Mutating a nanobody against a DUF47 family protein

The target was a DUF47 family protein from a Chlorobiaceae bacterium, and the sequence used may be just one domain of it. The binding site was a helical surface mixing charged and polar side chains with small hydrophobic patches. The binder was a 115-residue nanobody. All structures and binding effects described here were computed, and none was measured.

Target sequence: MRANDLIKTIGNVIVEVDVIRSSLGRNTSDRVHLDNVRDELDTCQRKIVRSFIDENTEDFKKHAAALKEVDKELCRTIDDMKKLTETLANLDRFVSAVGKIVALIV

Starting nanobody: QVQLQESGGGLVQAGGSLRLSCAVSGITASGALMYWYRQAPGKQRELVAIINMNGFPGYADSAKGRFTISRDNTKNTVYLQMDNLKPEDTAVYYCNAFYDVVDYWGQGTQVTVSS

Residues are numbered sequentially along each chain, without an antibody numbering scheme. In the starting model, the nanobody's CDR1 lay against Ala89, Asp92 and Arg93 of the target. CDR2 covered the target's Val32, His33 and Asn36 and extended to Thr85 and Leu88, while CDR3 reached from Arg93 to Lys62 and Lys100. A script chose the mutations, applying each to the best design so far, which I will call the working design.

In round one, the complex carrying Gly58→His in CDR2 was predicted to be far less stable than the starting one. The glycine had only grazed the target's Thr85, whereas the histidine hydrogen-bonded to the target's His33 and packed against both it and Leu88. These added contacts do not explain the loss. Glycine may have allowed a close approach or a backbone shape that histidine could not, and it was retained.

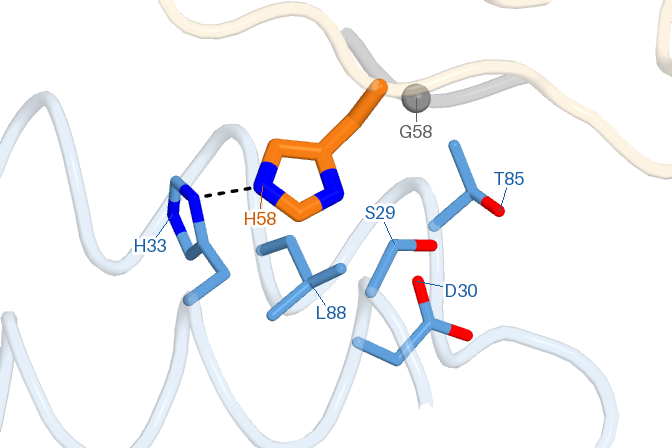
Gly58→His near target His33, Thr85 and Leu88, with the old side chain in gray, the new one in orange and target residues in blue. These views use one predicted model apiece and draw its polar contacts as dashes; the text goes by what most predictions agree on, which may be fewer bonds.

Round two tried Leu33→Trp in CDR1, and the calculation placed it far below the working design. Leucine had rested against the target's Asp92 and Arg93. With tryptophan the nanobody could not be placed reliably, so there were no new contacts to interpret. The double ring was plausibly too bulky for a position so close to the helix.

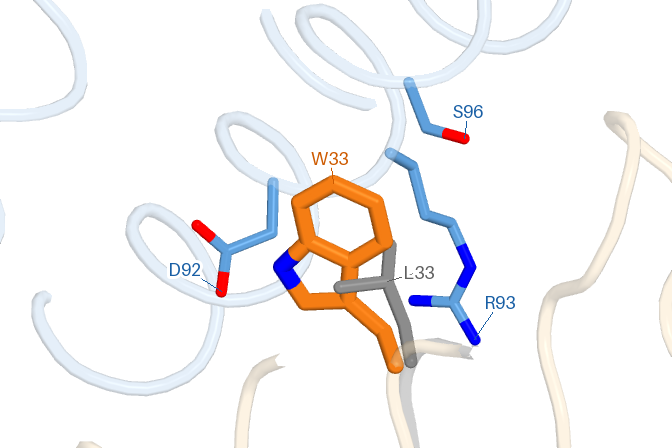
Leu33→Trp laid onto the earlier pose, with target Asp92, Arg93 and Ser96.

In round three, Asn54→Ser in CDR2 seemed to hurt predicted binding. The asparagine had made only glancing contact with the target's Asn36 and Glu40, and the serine made no lasting contact at all. Over in CDR3, Asp100 also stopped packing against the target's Lys100. Serine can hydrogen-bond too, but it was probably too short to reach those polar partners.

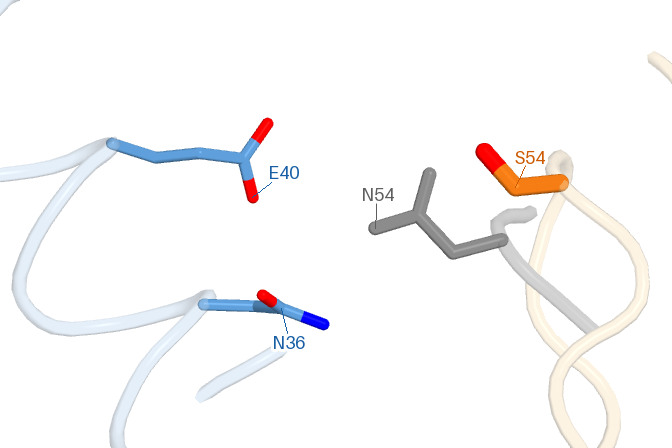
Asn54→Ser beside target Asn36 and Glu40.

For round four's Asn52→Glu variant, also in CDR2, binding was expected to deteriorate. Asparagine had hydrogen-bonded to the target's His33 and packed on Asp92. Glutamate gave up those contacts and put a negative charge near the Asp92 carboxylate, where repulsion is likely. The binder's Phe98 picked up packing on the target's Val70, apparently too little to compensate.

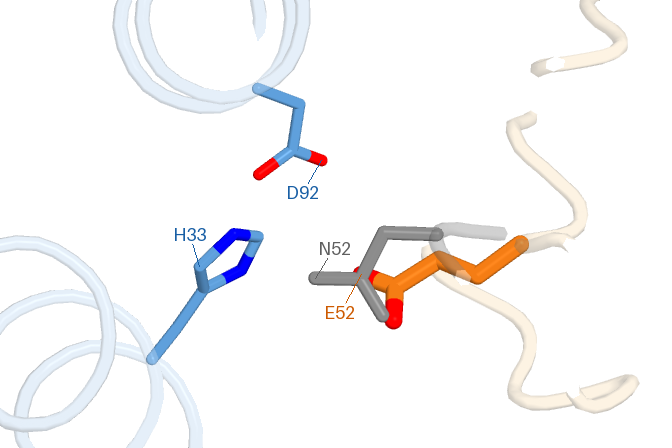
Asn52→Glu with target His33 and Asp92.

Round five brought Phe98→Asp in CDR3, and the computed consequence for complex formation was a large loss. The ring had lain against the target's Arg93 and Ser96, and the variant had no trustworthy binding orientation. An aspartate near an arginine looks attractive on paper, but arginine also offers a long aliphatic stem and a flat guanidinium group to pack against, and a short carboxylate is a poor substitute for a ring there.

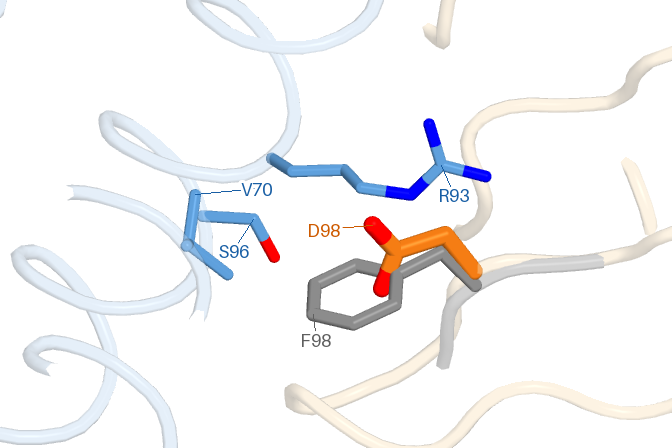
Phe98→Asp laid onto the earlier pose, with target Val70, Arg93 and Ser96.

With Val102→Glu in CDR3, the round six complex appeared more stable in the prediction than the working design. Valine had made no consistent contact with the target. Glutamate just brushed the target's Lys62, while the framework residue Tyr37 lost its hydrogen bond to the target's Arg93. The contacts alone hardly account for the gain, though an extra negative charge may suit a region bearing Lys62 and Lys100. Glu102 became part of the working design.

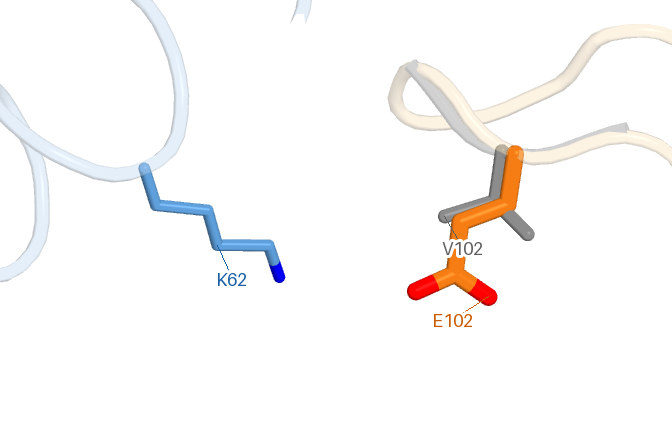
Val102→Glu near target Lys62.

Round seven's Gly58→Ser came out far below the new working design in predicted binding. Where glycine had skimmed the target's Thr85, serine formed a hydrogen bond to the target's His33. Meanwhile the binder's Asn52 lost its own bond to that histidine, along with its packing on Asp92 and a hydrogen bond it had by then made to that aspartate. Since both a small and a large side chain failed at position 58, I infer that the loop needed glycine, perhaps to keep Asn52 seated.

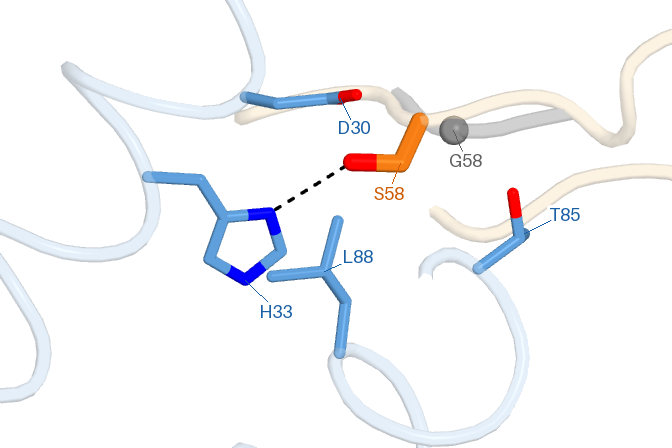
Gly58→Ser with target Asp30, His33, Thr85 and Leu88.

In round eight, Leu33→His in CDR1 was predicted to help binding. Leucine had simply packed on the target's Asp92 and Arg93. Histidine kept the packing on Asp92 and added hydrogen bonds to the backbone of that residue and to Ser96, and the binder's Ile50 gained packing on the target's Thr85. A compact polar ring apparently filled the space while satisfying groups that leucine could not. The working design now carried Leu33→His + Val102→Glu.

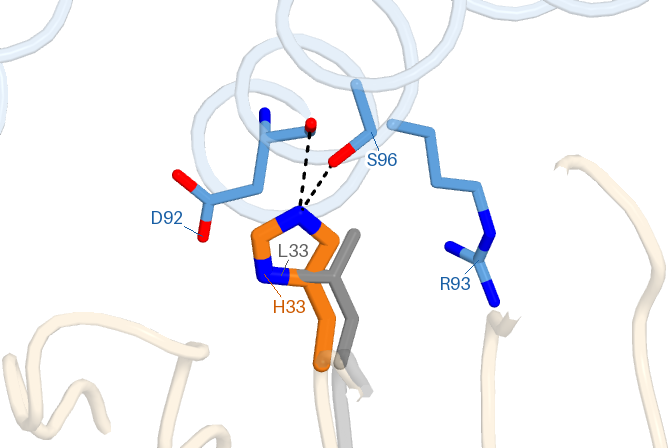
Leu33→His with target Asp92, Arg93 and Ser96.

Round nine changed that same binder residue again, His33→Arg, and modelled binding deteriorated sharply. The histidine's bonds to the target's Asp92 backbone and Ser96 gave way to salt bridges with Glu40 and Asp92, but these formed with the nanobody in a different pose. Like tryptophan, arginine was probably too large for the original arrangement, and salt bridges in the new one did not make up for leaving it.

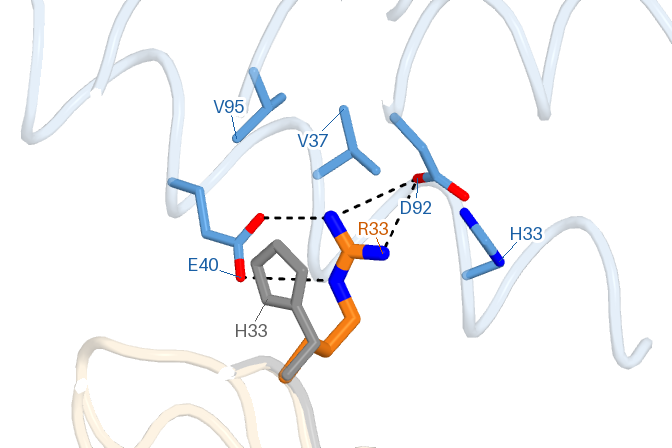
Binder His33→Arg with the old binder laid onto the new pose, showing target His33, Val37, Glu40, Asp92 and Val95.

Round ten's Asn96→Gly, in CDR3, made essentially no difference to predicted complex formation. The asparagine's hydrogen bond to the target's Arg93 went, with nothing in its place. The binder's Tyr35 also lost its bond to the target's Ala89 backbone, and Asp100 its salt bridge to Lys62. Those interactions seem to have been dispensable, or offset by something the contacts do not show. With no gain, Asn96 stayed.

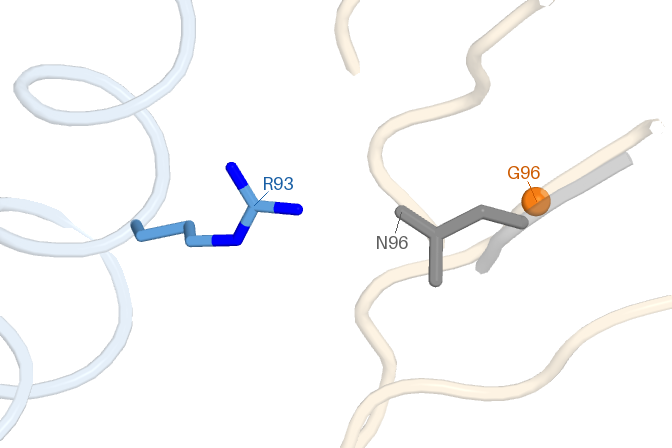
Asn96→Gly beside target Arg93.

Carrying His33→Ser in the binder's CDR1, the round eleven complex was computed to be less stable than the working design. Serine made only faint contact with the target's Asp92, losing the histidine's packing and both of its hydrogen bonds. Polarity alone was evidently not enough. Taken together, the variants here suggest a need for intermediate size, with histidine adding hydrogen bonds to a fit that leucine only partly supplied.

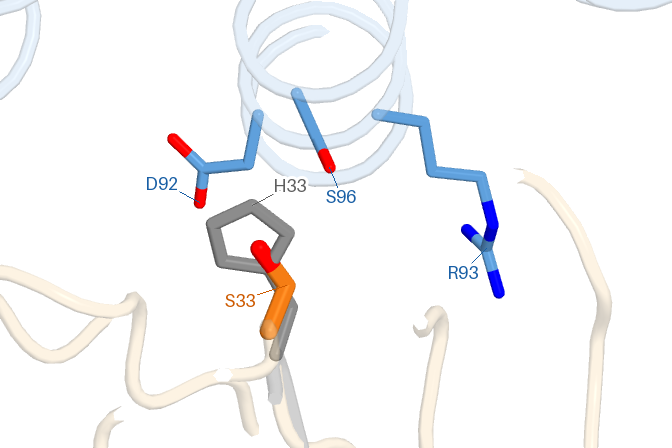
Binder His33→Ser with target Asp92, Arg93 and Ser96.

In round twelve, the prediction put Asn96→Tyr far below the working design. Tyrosine lost the hydrogen bond to the target's Arg93, found no stable partner, and the nanobody shifted. The binder's Ile50 came off Thr85, its Phe98 came off Ser96, and its Asn54 lost a hydrogen bond that it made to Glu40 in the working design. Glycine had given up the same Arg93 bond without penalty, so the likelier problem was tyrosine's bulk.

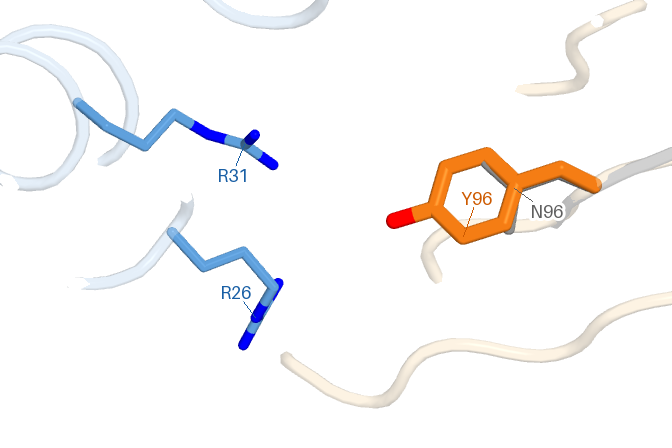
Asn96→Tyr with the old binder laid onto the new pose, showing target Arg26 and Arg31.

Round thirteen's Phe56→Tyr in CDR2 seemed not to matter for predicted binding. Both rings packed on the target's Val32, His33 and Asn36, and the only loss was the distant salt bridge from the binder's Asp100 to the target's Lys62. The ring appeared to do the work, with the hydroxyl tolerated but adding nothing. Phenylalanine was kept.

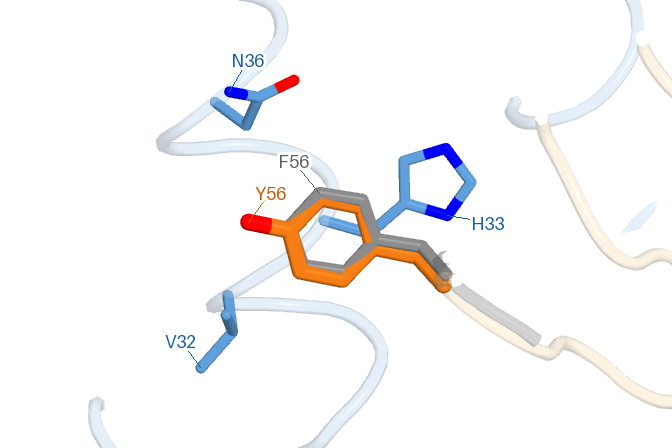
Phe56→Tyr against target Val32, His33 and Asn36.

For the Asn52→His variant of round fourteen, binding was expected to weaken greatly. Asparagine had bridged the target's His33 and Asp92 with hydrogen bonds while packing on the aspartate, and with histidine no dependable pose emerged. Considering glutamate as well, this position seems to call for a small neutral amide, able to donate and accept hydrogen bonds without adding bulk or charge.

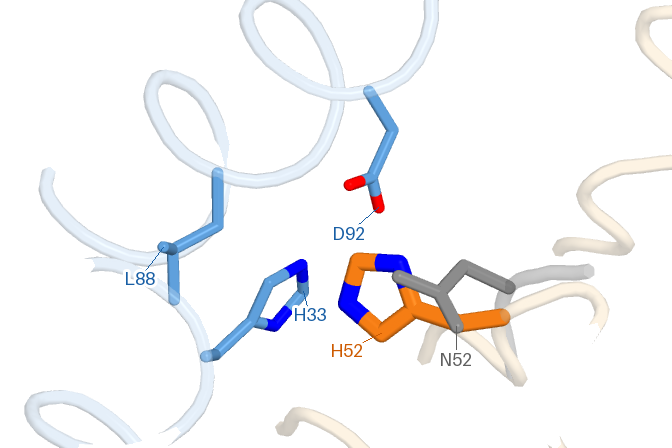
Asn52→His laid onto the earlier pose, with target His33, Leu88 and Asp92.

Round fifteen tried Tyr59→Trp in CDR2, with no appreciable effect on the computed complex stability. Both residues hydrogen-bonded to the target's Thr85 through their own backbone. A main-chain contact can survive a change of side chain, which probably explains the indifference to a larger ring. Tyrosine remained in the working design.

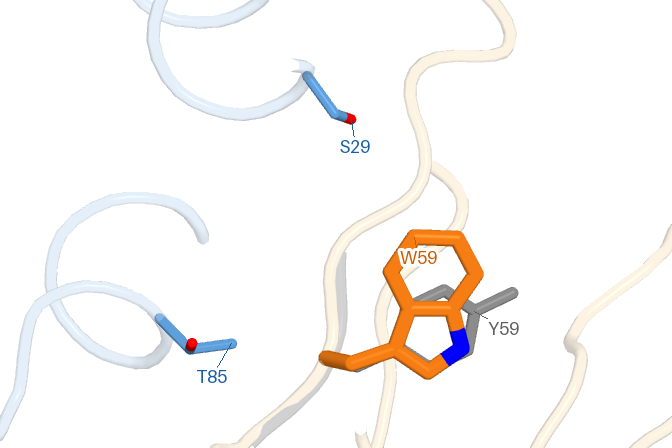
Tyr59→Trp with target Ser29 and Thr85.

Round sixteen returned to Phe98→Asp, now alongside the binder's His33 and Glu102, and the complex again appeared far less stable in the model than the working design. As before, replacing the ring that packed on the target's Arg93 and Ser96 left no credible pose. The two adopted mutations had apparently not relieved the dependence on this phenylalanine.

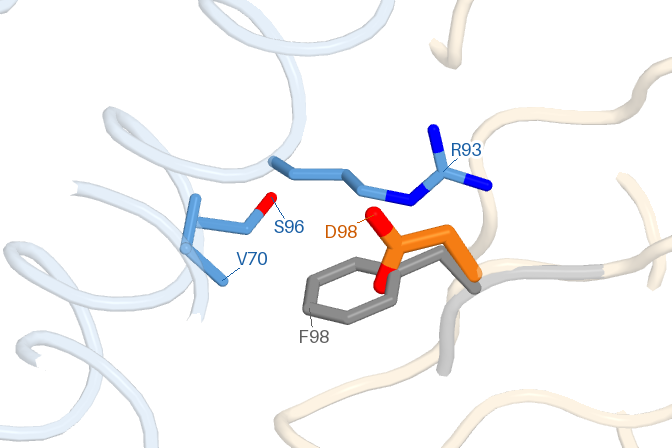
Phe98→Asp in round sixteen, laid onto the earlier pose, with target Val70, Arg93 and Ser96.

In round seventeen, Phe98→Tyr was predicted to bind far more weakly than the working design. Phenylalanine had packed on the target's Arg93 and Ser96, yet adding one hydroxyl left the binding orientation uncertain, so no contacts reveal the cause. Aromaticity alone was not sufficient. My reading, which also fits aspartate, is that the ring occupied a snug spot with no room or partner for a polar group.

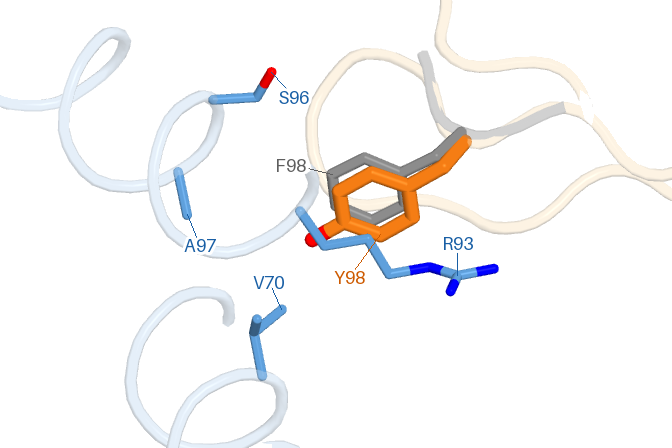
Phe98→Tyr laid onto the earlier pose, with target Val70, Arg93, Ser96 and Ala97.

Round eighteen's Phe56→Asn appeared to hurt binding in the calculation. Asparagine still packed on the target's His33 and formed a hydrogen bond to Asn36, but it no longer covered Val32. Nearby, the binder's Asn54 lost its hydrogen bonds to the target's Asn36 and Glu40. As tyrosine had been tolerated, a broad ring probably mattered here, both covering the patch and helping to position the loop.

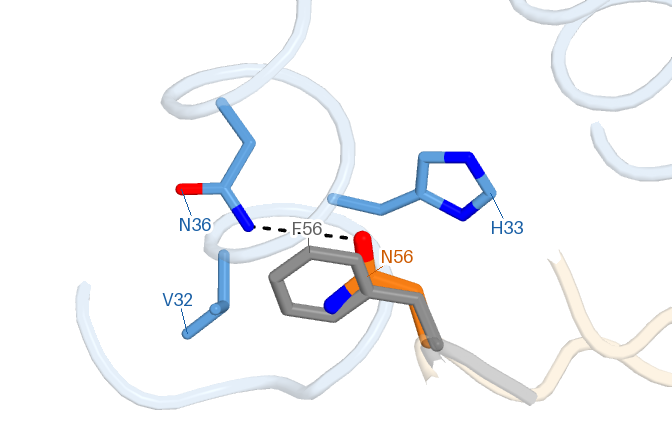
Phe56→Asn with target Val32, His33 and Asn36.

The best design overall was therefore the one from round eight, Leu33→His + Val102→Glu. It was predicted to bind far better than the starting nanobody, with a confidently modelled interface.

Final nanobody: QVQLQESGGGLVQAGGSLRLSCAVSGITASGAHMYWYRQAPGKQRELVAIINMNGFPGYADSAKGRFTISRDNTKNTVYLQMDNLKPEDTAVYYCNAFYDVEDYWGQGTQVTVSS

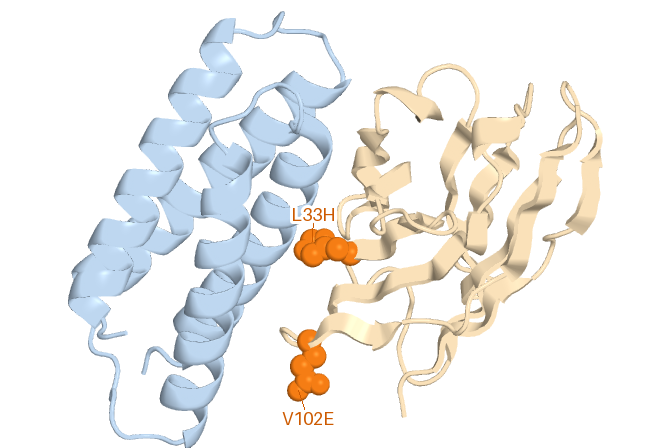
The whole final complex, with the target in pale blue, the binder in pale orange and the side chains that differ from the start as orange spheres.

The predictions favored a close fit around the target's Asp92, Arg93 and Ser96. On the binder, that meant a medium-sized, hydrogen-bonding histidine at 33, phenylalanine at 98, and a neutral asparagine at 52 linking Asp92 to the target's His33. In the rest of CDR2 they favored glycine at 58, an aromatic ring at 56 over the target's Val32, His33 and Asn36, and an asparagine at 54 reaching Asn36 and Glu40. Acidic CDR3 residues suited the basic end of the site, with Glu102 near Lys62 and salt bridges from Asp100 to Lys62 and Lys100 and from Asp103 to Arg93. The binder's Tyr35, Leu47, Ile50 and Val101 supplied further packing, and its Lys64 paired with the target's Asp30, but these positions, like 100 and 103, were never varied.

The predictions tolerated glycine at binder position 96, tyrosine at 56 and tryptophan at 59. They argued against oversized side chains at 33, 52 and 96, shorter ones at 33, 54 and 56, a side chain at 58, a negative charge beside the target's Asp92, and polar groups at 98. Above all, they favored keeping the existing fit, since a new hydrogen bond or salt bridge did not pay when it came with a changed pose or the loss of neighboring contacts.